Mutations in a nanobody against a KTSC domain-containing protein

Our target is a KTSC domain-containing protein from unclassified Caudoviricetes.

Target sequence: MNRQEVKSSNIKTIGHEGDKLHVEFNNGKVFEYEGVSTEQYGELMSSKSIGSHFFKNIRNNHKCCEVGCK

Starting nanobody, numbered sequentially along the chain: QVQLQESGGGLVQAGGSLRLSCAASGSISSDYGAGWYRQAPGKEREFVAGINSDGNTAYADSVKGRFTISRDNAKNTVYLQMNSLKPEDTAVYYCAVDEYRDGYGPGDYIKVRSYWGQGTQVTVSS

Predicted complex (target, then binder):
């Protein structure tokens, strides 16, 4: 999955493919969030604050796992 | 109240290009978020591309590398440059704009309204 840099105080890069959202935080950790539709991804990336939108609407509403935790 | 008008749709041959425009009428701050969506007959509306006030962009996988979203804040206009068009891109394309206000904490924001255009038809012939 390819990720792009974003302008956010908490998030470094974001990528989306299928229904999977990958979020790289400033500490270098990458998490995969499940069940994120393309519409939800668009709402995130077009939001006024990507960090605020993510923490309010995605982080606690989608199952996640750190990438590489297996 | 903000109204959105899409333009630039039409009939084009596969491999061709179109540029869609979405002009916002009325008073809106430059910190709005915007996006393009499309709906083909018999299918659900799907996200195509989005852009926020900081210049972050997102694209559906099916259009990455072919479509480019941009904005002109002086004109309150959002564009979708569509290159290398395929018959599968045939749909009604809708512009959407989200309006925000400050939230309750530093850096916090609340979406207060979403606006949608009436749609513009794009038809790509083989």
């Amino acid at each position: 999955m390819n990720r792009q840099e974003v302008k956010s105080s908490n998030i470094k890069t974001i990528g989306h493919e299928g229904d999977k959202l990958h979020v790289e935080f400033n500490n270098g950790k990458v998490f995969e969030y499940e069940g994120v539709s393309t519409e939800q991804y668009g709402e995130l990336m077009s939001s006024k604050s990507i960090g605020s939108h993510f923490f309010k609407n995605i982080r606690n509403n989608h199952k996640c796992c750190e990438v590489g935790c297996k | 109240q903000v109204q959105l008008q899409e333009s630039g749709g039409g009939l084009v041959q596969a491999g061709g290009s179109l540029r869609l425009s979405c002009a916002a009428s009325g008073s809106i701050s430059s910190d709005y978020g915007a996006g393009w969506y499309r709906q083909a007959p018999g299918k659900e509306r799907e996200f195509v591309a989005g852009i926020n006030s900081d210049g972050n962009t997102a694209y559906a996988d099916s259009v990455k590398g072919r479509f480019t979203i941009s904005r002109d804040n002086a004109k309150n206009t959002v564009y979708l440059q569509m290159n290398s068009l395929k018959p599968e891109d045939t749909a009604v394309y809708y512009c959407a704009v989200d309006e925000y206000r400050d939230g309750y904490g530093p850096g916090d924001y609340i979406k207060v309204r979403s606006y949608w255009g009436q749609g513009t038809q794009v038809t790509v012939s083989s």

Every structure and every effect on binding here is a computed prediction, not a measurement.

We begin with D108→F in the binder's CDR3, which is predicted to weaken binding greatly. D108 forms a salt bridge with the target's K56, and with phenylalanine there the binder has no reliable placement. A likely reason is that a nonpolar ring cannot replace the carboxylate as a partner for lysine. The starting design remains the running best.

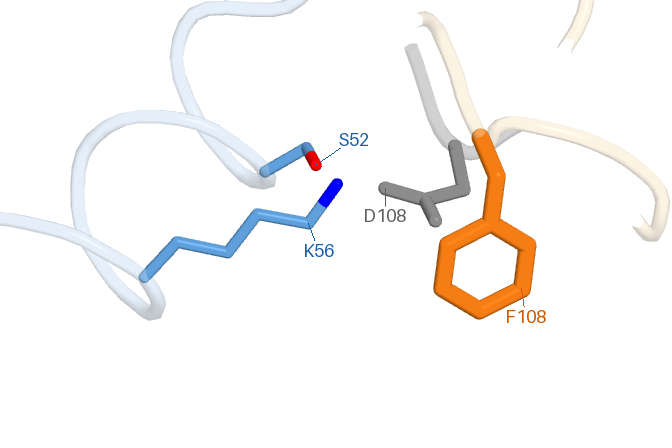
D108→F near the target's S52 and K56, with the old side chain gray, the new one orange and target residues blue. These views use one predicted model apiece and draw its polar contacts as dashes; the text counts only contacts that most of the models share.

The next mutant combines G33→L in CDR1 with Y100→L in CDR3, and the calculation strongly disfavors it. G33 only grazes the target's S46, while Y100 rests against the target's S47 and K48. The mutant has no dependable binding mode. Leucine could crowd the glycine's place or fail to replace the flat ring, and we cannot separate the two effects.

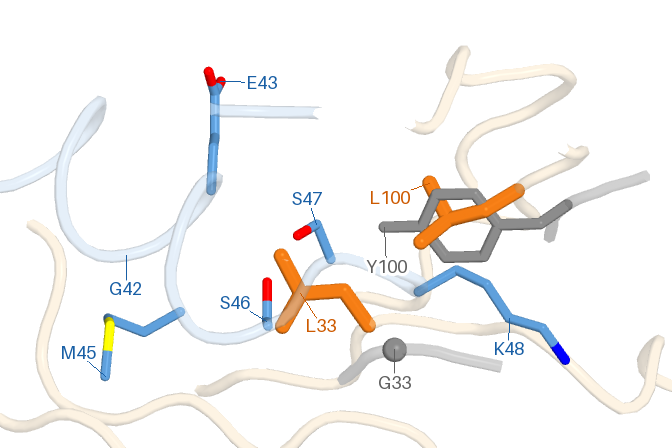
G33→L and Y100→L overlaid on the earlier pose, near the target's S46, S47 and K48.

In CDR2, N52→Q is predicted to be highly deleterious. N52 lies against the target's S46 and hydrogen bonds to the backbone of S47, whereas the glutamine mutant does not settle on the target. Both side chains end in an amide, so the extra methylene probably matters: a backbone partner has little freedom to adjust to a longer reach.

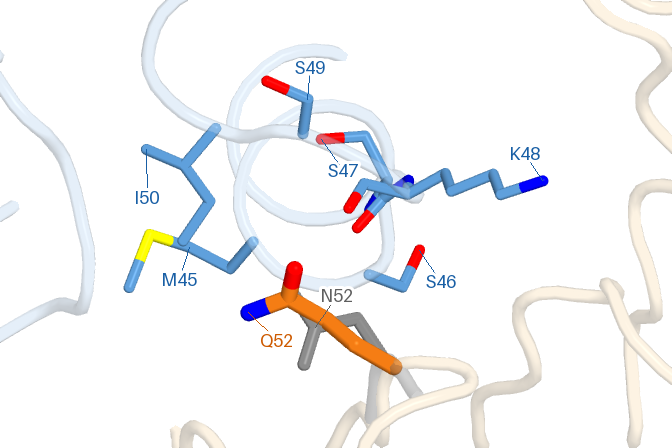
N52→Q beside the target's S46, S47 and K48.

Also in CDR2, G50→Q comes out far behind in the prediction. Glycine makes only a faint contact with the target's S46, and glutamine leaves the complex poorly defined. A faint contact need not mean spare room. Having no side chain may be what lets the target's helix come this close.

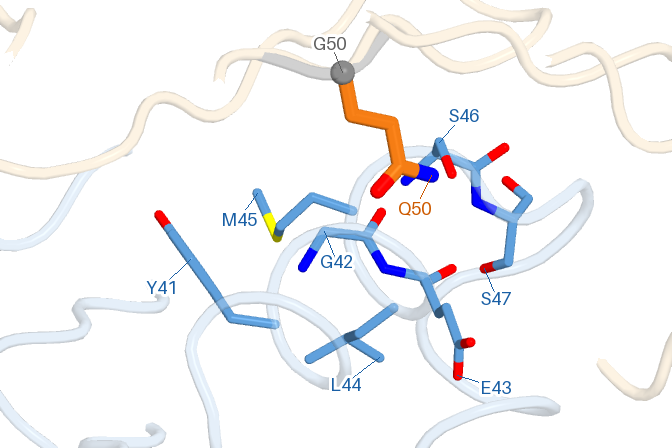
G50→Q overlaid on the earlier pose, facing the target's Y41 through S47.

Now we take T57→R in CDR2 together with Y100→R. This pair is predicted to destabilize the complex severely. T57 uses its backbone to hydrogen bond with the target's Q4, and Y100 leans on S47 and K48, but the mutant yields no trustworthy arrangement. Arginine at 100 could be repelled by K48, although either mutation might be responsible.

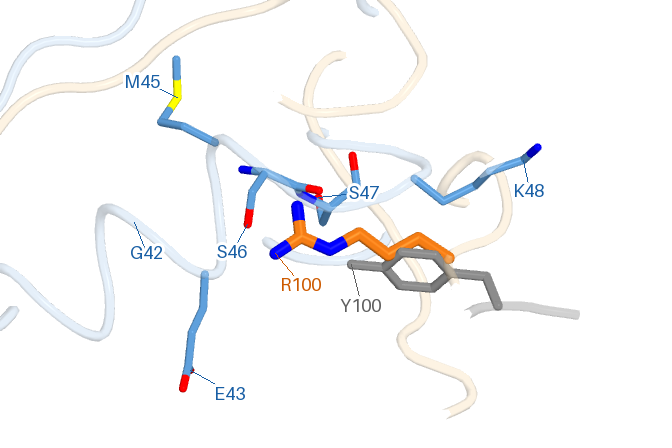
Y100→R overlaid on the earlier pose, near the target's S46, S47 and K48.

The CDR3 mutation I110→L is disfavored by the calculation. I110 has no persistent contact with the target, yet with leucine the binder's position becomes uncertain. The contacts do not explain this. Perhaps isoleucine, branched close to the backbone, helps shape the loop.

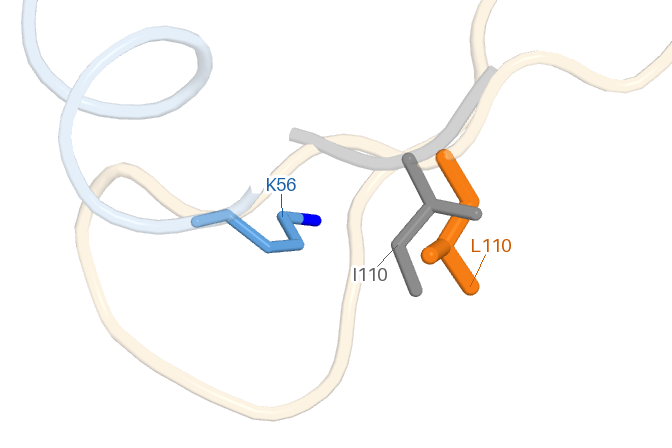
I110→L near the target's K56.

Pairing Y59→N in CDR2 with Y100→L is predicted to weaken binding sharply. Y59 just brushes the target's Y41, and Y100 covers S47 and K48. With both rings gone, no convincing complex emerges. Leucine at 100 has now appeared in two disfavored mutants, but each time with another mutation.

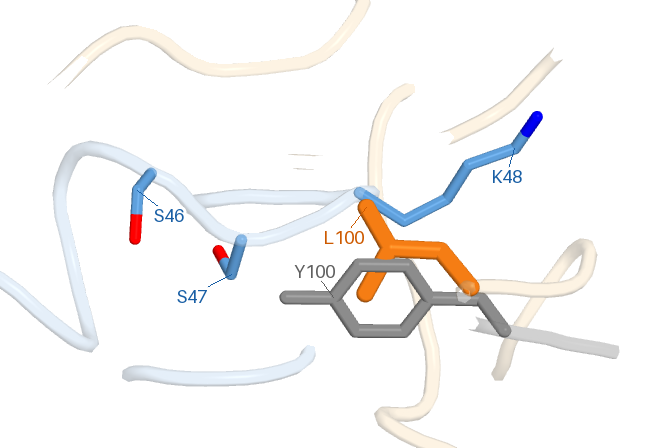
Y100→L overlaid on the earlier pose, beside the target's S46, S47 and K48.

Next comes Y100→F alone, which is predicted to strengthen binding. Phenylalanine lies against the target's S47 and K48 just as tyrosine does, and elsewhere the binder's Y109 gains a hydrogen bond to the target's H53. The ring therefore seems sufficient for this contact, and removing the hydroxyl may let CDR3 seat itself better. We carry F100 forward in the new running best.

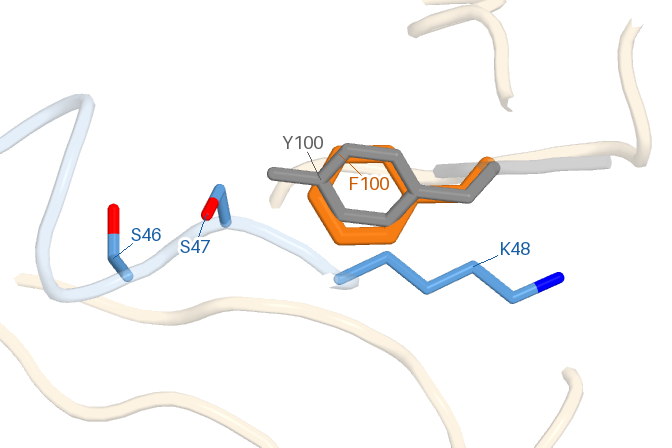
Y100→F beside the target's S46, S47 and K48.

On that background, S53→D in CDR2 with Y109→R in CDR3 falls far behind in the prediction. The binder's S53 has no lasting contact. Y109, however, lies along the target's K48, S49 and S52 and hydrogen bonds to H53. The mutant cannot be placed with any certainty. Losing that ring is an obvious suspect, but this pair cannot establish it.

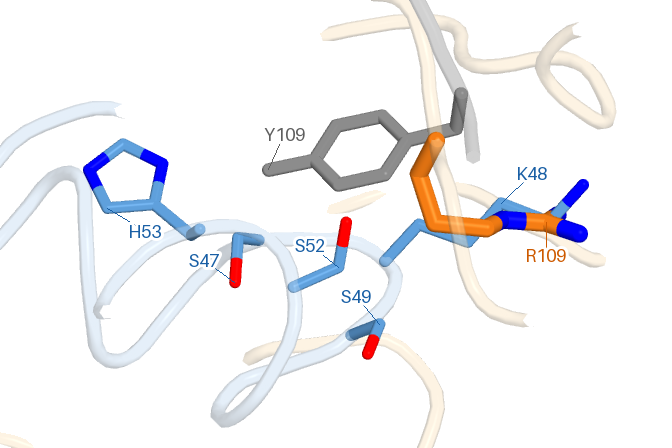
Y109→R overlaid on the earlier pose, near the target's K48, S49, S52 and H53.

With P106→Y and Y109→R, both in CDR3, the calculation again gives a large loss. P106 does not consistently reach the target, while Y109 has the contacts we just saw, and the mutant's docking is unresolved. Replacing proline could loosen the loop, an effect we cannot distinguish from that of the arginine.

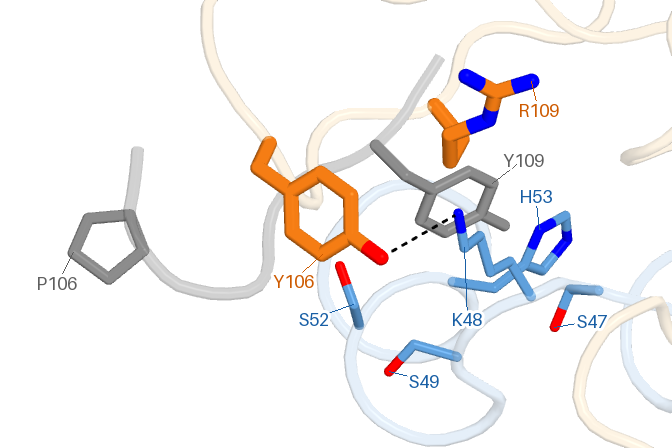
P106→Y and Y109→R, with the target's K48, S49, S52 and H53.

Y109→R by itself is predicted to be strongly deleterious. The tyrosine's packing and its hydrogen bond to H53 give way to an ill-defined complex, so this mutation is enough to produce a large loss on this background. A flexible, positive side chain is plausibly a poor substitute for a ring in a pose that puts it beside the target's K48.

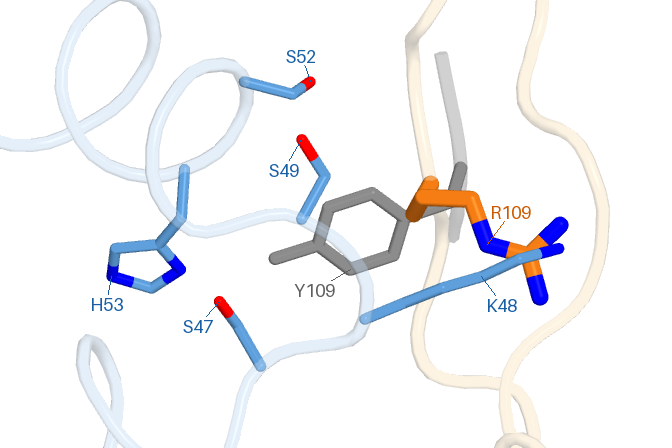
Y109→R alone, overlaid on the earlier pose near the target's K48, S49, S52 and H53.

S53→D by itself is also heavily disfavored. Serine has no regular partner on the target, and aspartate leaves the binder without a clear pose, so the contacts offer no explanation. The added charge might disturb CDR2, where the binder's D54 is already next door and N52 makes its hydrogen bond.

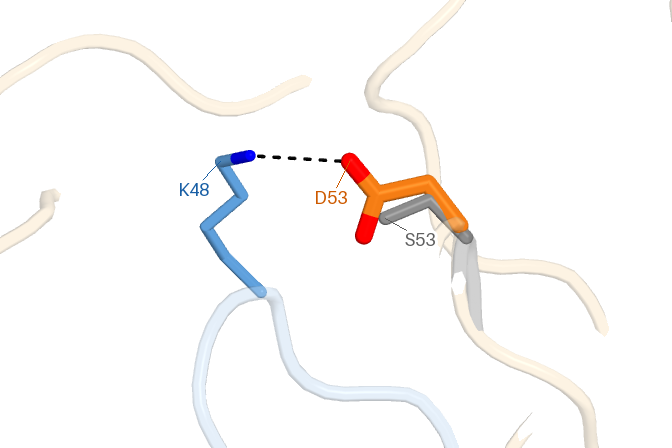
S53→D near the target's K48.

Returning to CDR3, Y109→S is predicted to weaken binding. Serine still touches the target's K48, but the contacts with S49 and S52 and the hydrogen bond to H53 are gone. The backbone at 109 now hydrogen bonds to the target's K56, and the binder's D108 gains a hydrogen bond to S52. These apparently do not make up for the surface the ring covers, and we keep Y109.

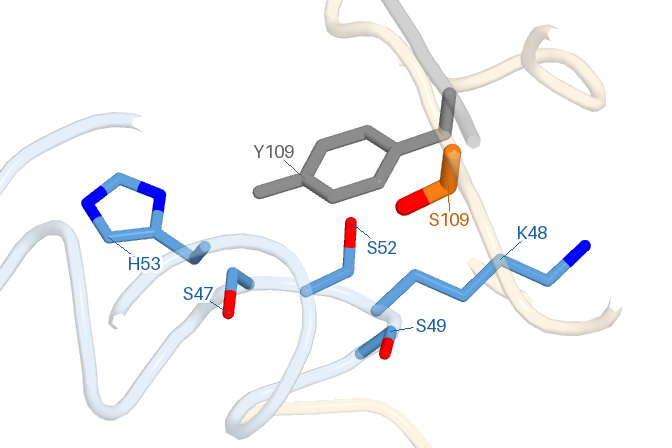
Y109→S near the target's K48, S49, S52 and H53.

The combination of Y59→D and F100→L is predicted to destabilize the complex greatly. It removes a light contact with the target's Y41 and the ring against S47 and K48, and no credible pose remains. Every mutant with leucine at 100 has fared badly. That suggests a preference for an aromatic residue, though leucine is never tested alone.

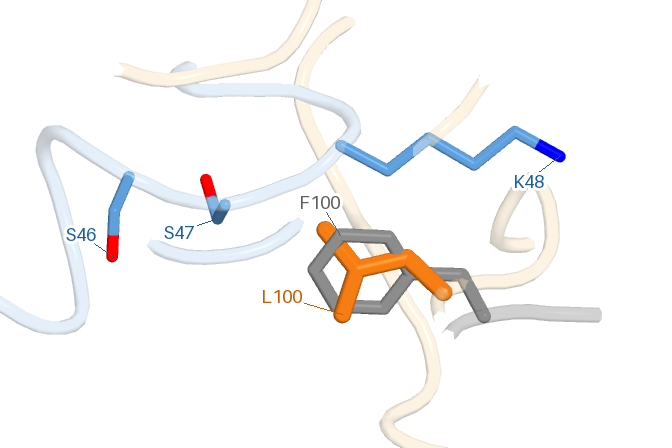
F100→L overlaid on the earlier pose, beside the target's S46, S47 and K48.

Now consider D98→Y with Y109→R, both in CDR3. This mutant comes out ahead in the prediction. D98 scarcely reaches the target's S46, whereas Y98 sits against both E43 and S46. R109 leaves the tyrosine's site around K48 and H53 and hydrogen bonds to the target's N61.

The pose shifts as well. The binder's A34 gains a backbone hydrogen bond to S46, and its framework Y37 meets the target's E39. The binder's F47 trades packing against the target's T38 for a backbone hydrogen bond to it, while the binder's D31 loses its packing and salt bridge with K48.

Since Y109→R alone is strongly disfavored, D98→Y makes the difference in its presence. Replacing a negative charge with a ring near the acidic E43 may allow a pose in which arginine finds a new partner. We do not know how D98→Y would fare alone. Both mutations join F100 in the running best.

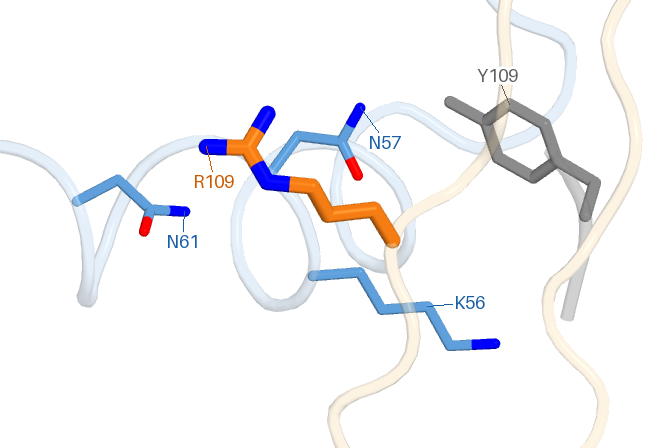
Y109→R with the old binder overlaid on the new pose, near the target's K56, N57 and N61.

On this background we revisit S53→D, and the calculation disfavors it by a wide margin. Serine now lightly touches the target's K48, but with aspartate there is no well-defined complex. A nearby lysine is evidently not enough to justify an acidic residue, and the contacts still do not explain the loss.

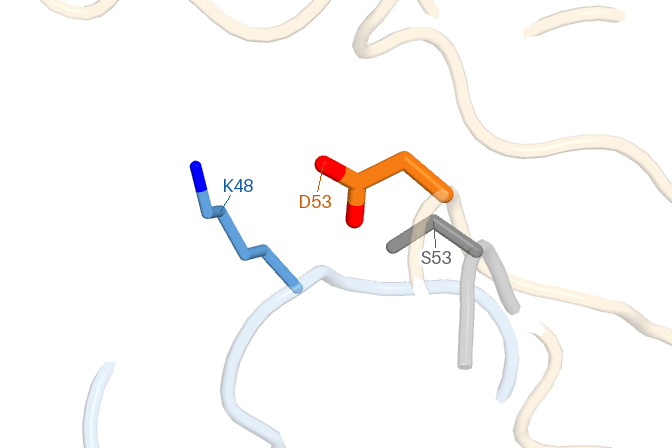
S53→D near the target's K48.

I51→Y in CDR2 with D108→E in CDR3 is predicted to weaken binding substantially. I51 is only marginally in contact with the target's S46, as D108 now is with K56, and the mutant finds no reliable position. The bulky tyrosine could distort CDR2, or the longer glutamate could unsettle CDR3. We keep neither.

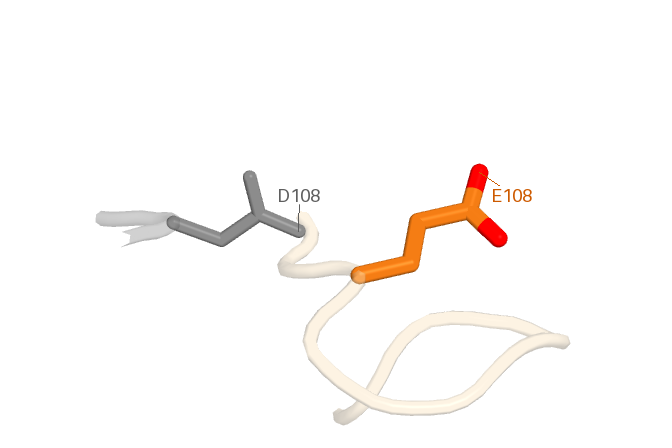
D108→E overlaid on the earlier pose, with no target residue close enough to be drawn.

The overall best design carries D98→Y, Y100→F and Y109→R. It comes out far ahead of the start in the prediction, with moderate confidence in its modelled interface.

Final nanobody: QVQLQESGGGLVQAGGSLRLSCAASGSISSDYGAGWYRQAPGKEREFVAGINSDGNTAYADSVKGRFTISRDNAKNTVYLQMNSLKPEDTAVYYCAVYEFRDGYGPGDRIKVRSYWGQGTQVTVSS

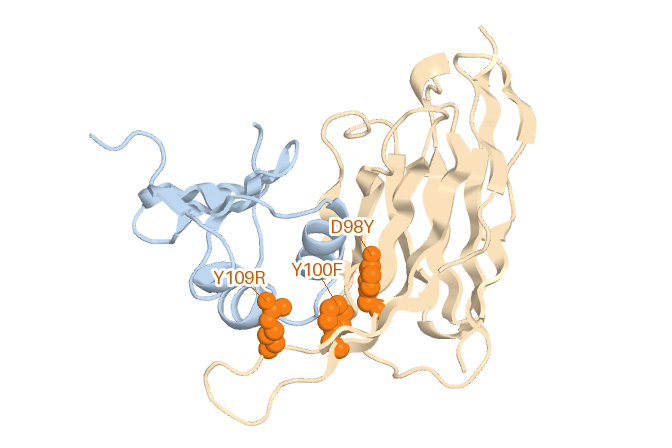
The final complex, with the target pale blue, the binder pale orange and side chains that differ from the start as orange spheres.

So what does this target want from a binder? The predictions favor close coverage of its helical face from T38 to S46, largely by aromatic side chains. The binder's Y98 covers E43 and S46, and F100 reaches E43, S46, S47 and H53. The framework contributes too, with Y37 and W116 against E39 and the binder's F47 against Y41 and G42. Smaller nonpolar residues fill in, A58 at M45 and V112 at E43, while the binder's D61 touches the target's N2.

Around the target's S46, the predictions favor a compact fit: asparagine at 52 bonding to the backbone of S47, glycine at 50, and the backbone of A34 bonding to S46. Farther along, I110 now lies against the target's S52, H53 and K56, with a backbone hydrogen bond to N57, and R109 reaches N61. Position 109 depends on its context, with tyrosine favored over arginine and serine when 98 is aspartate, and arginine accommodated when 98 is tyrosine.

The calculations argue against enlarging G50, lengthening N52 or putting aspartate at 53 and, in the starting design, against phenylalanine at 108 or leucine at 110. Less directly, they discourage giving up the ring at 100. Above all, they favor caution with residues that hardly contact the target, and judging each mutation in the company of the others.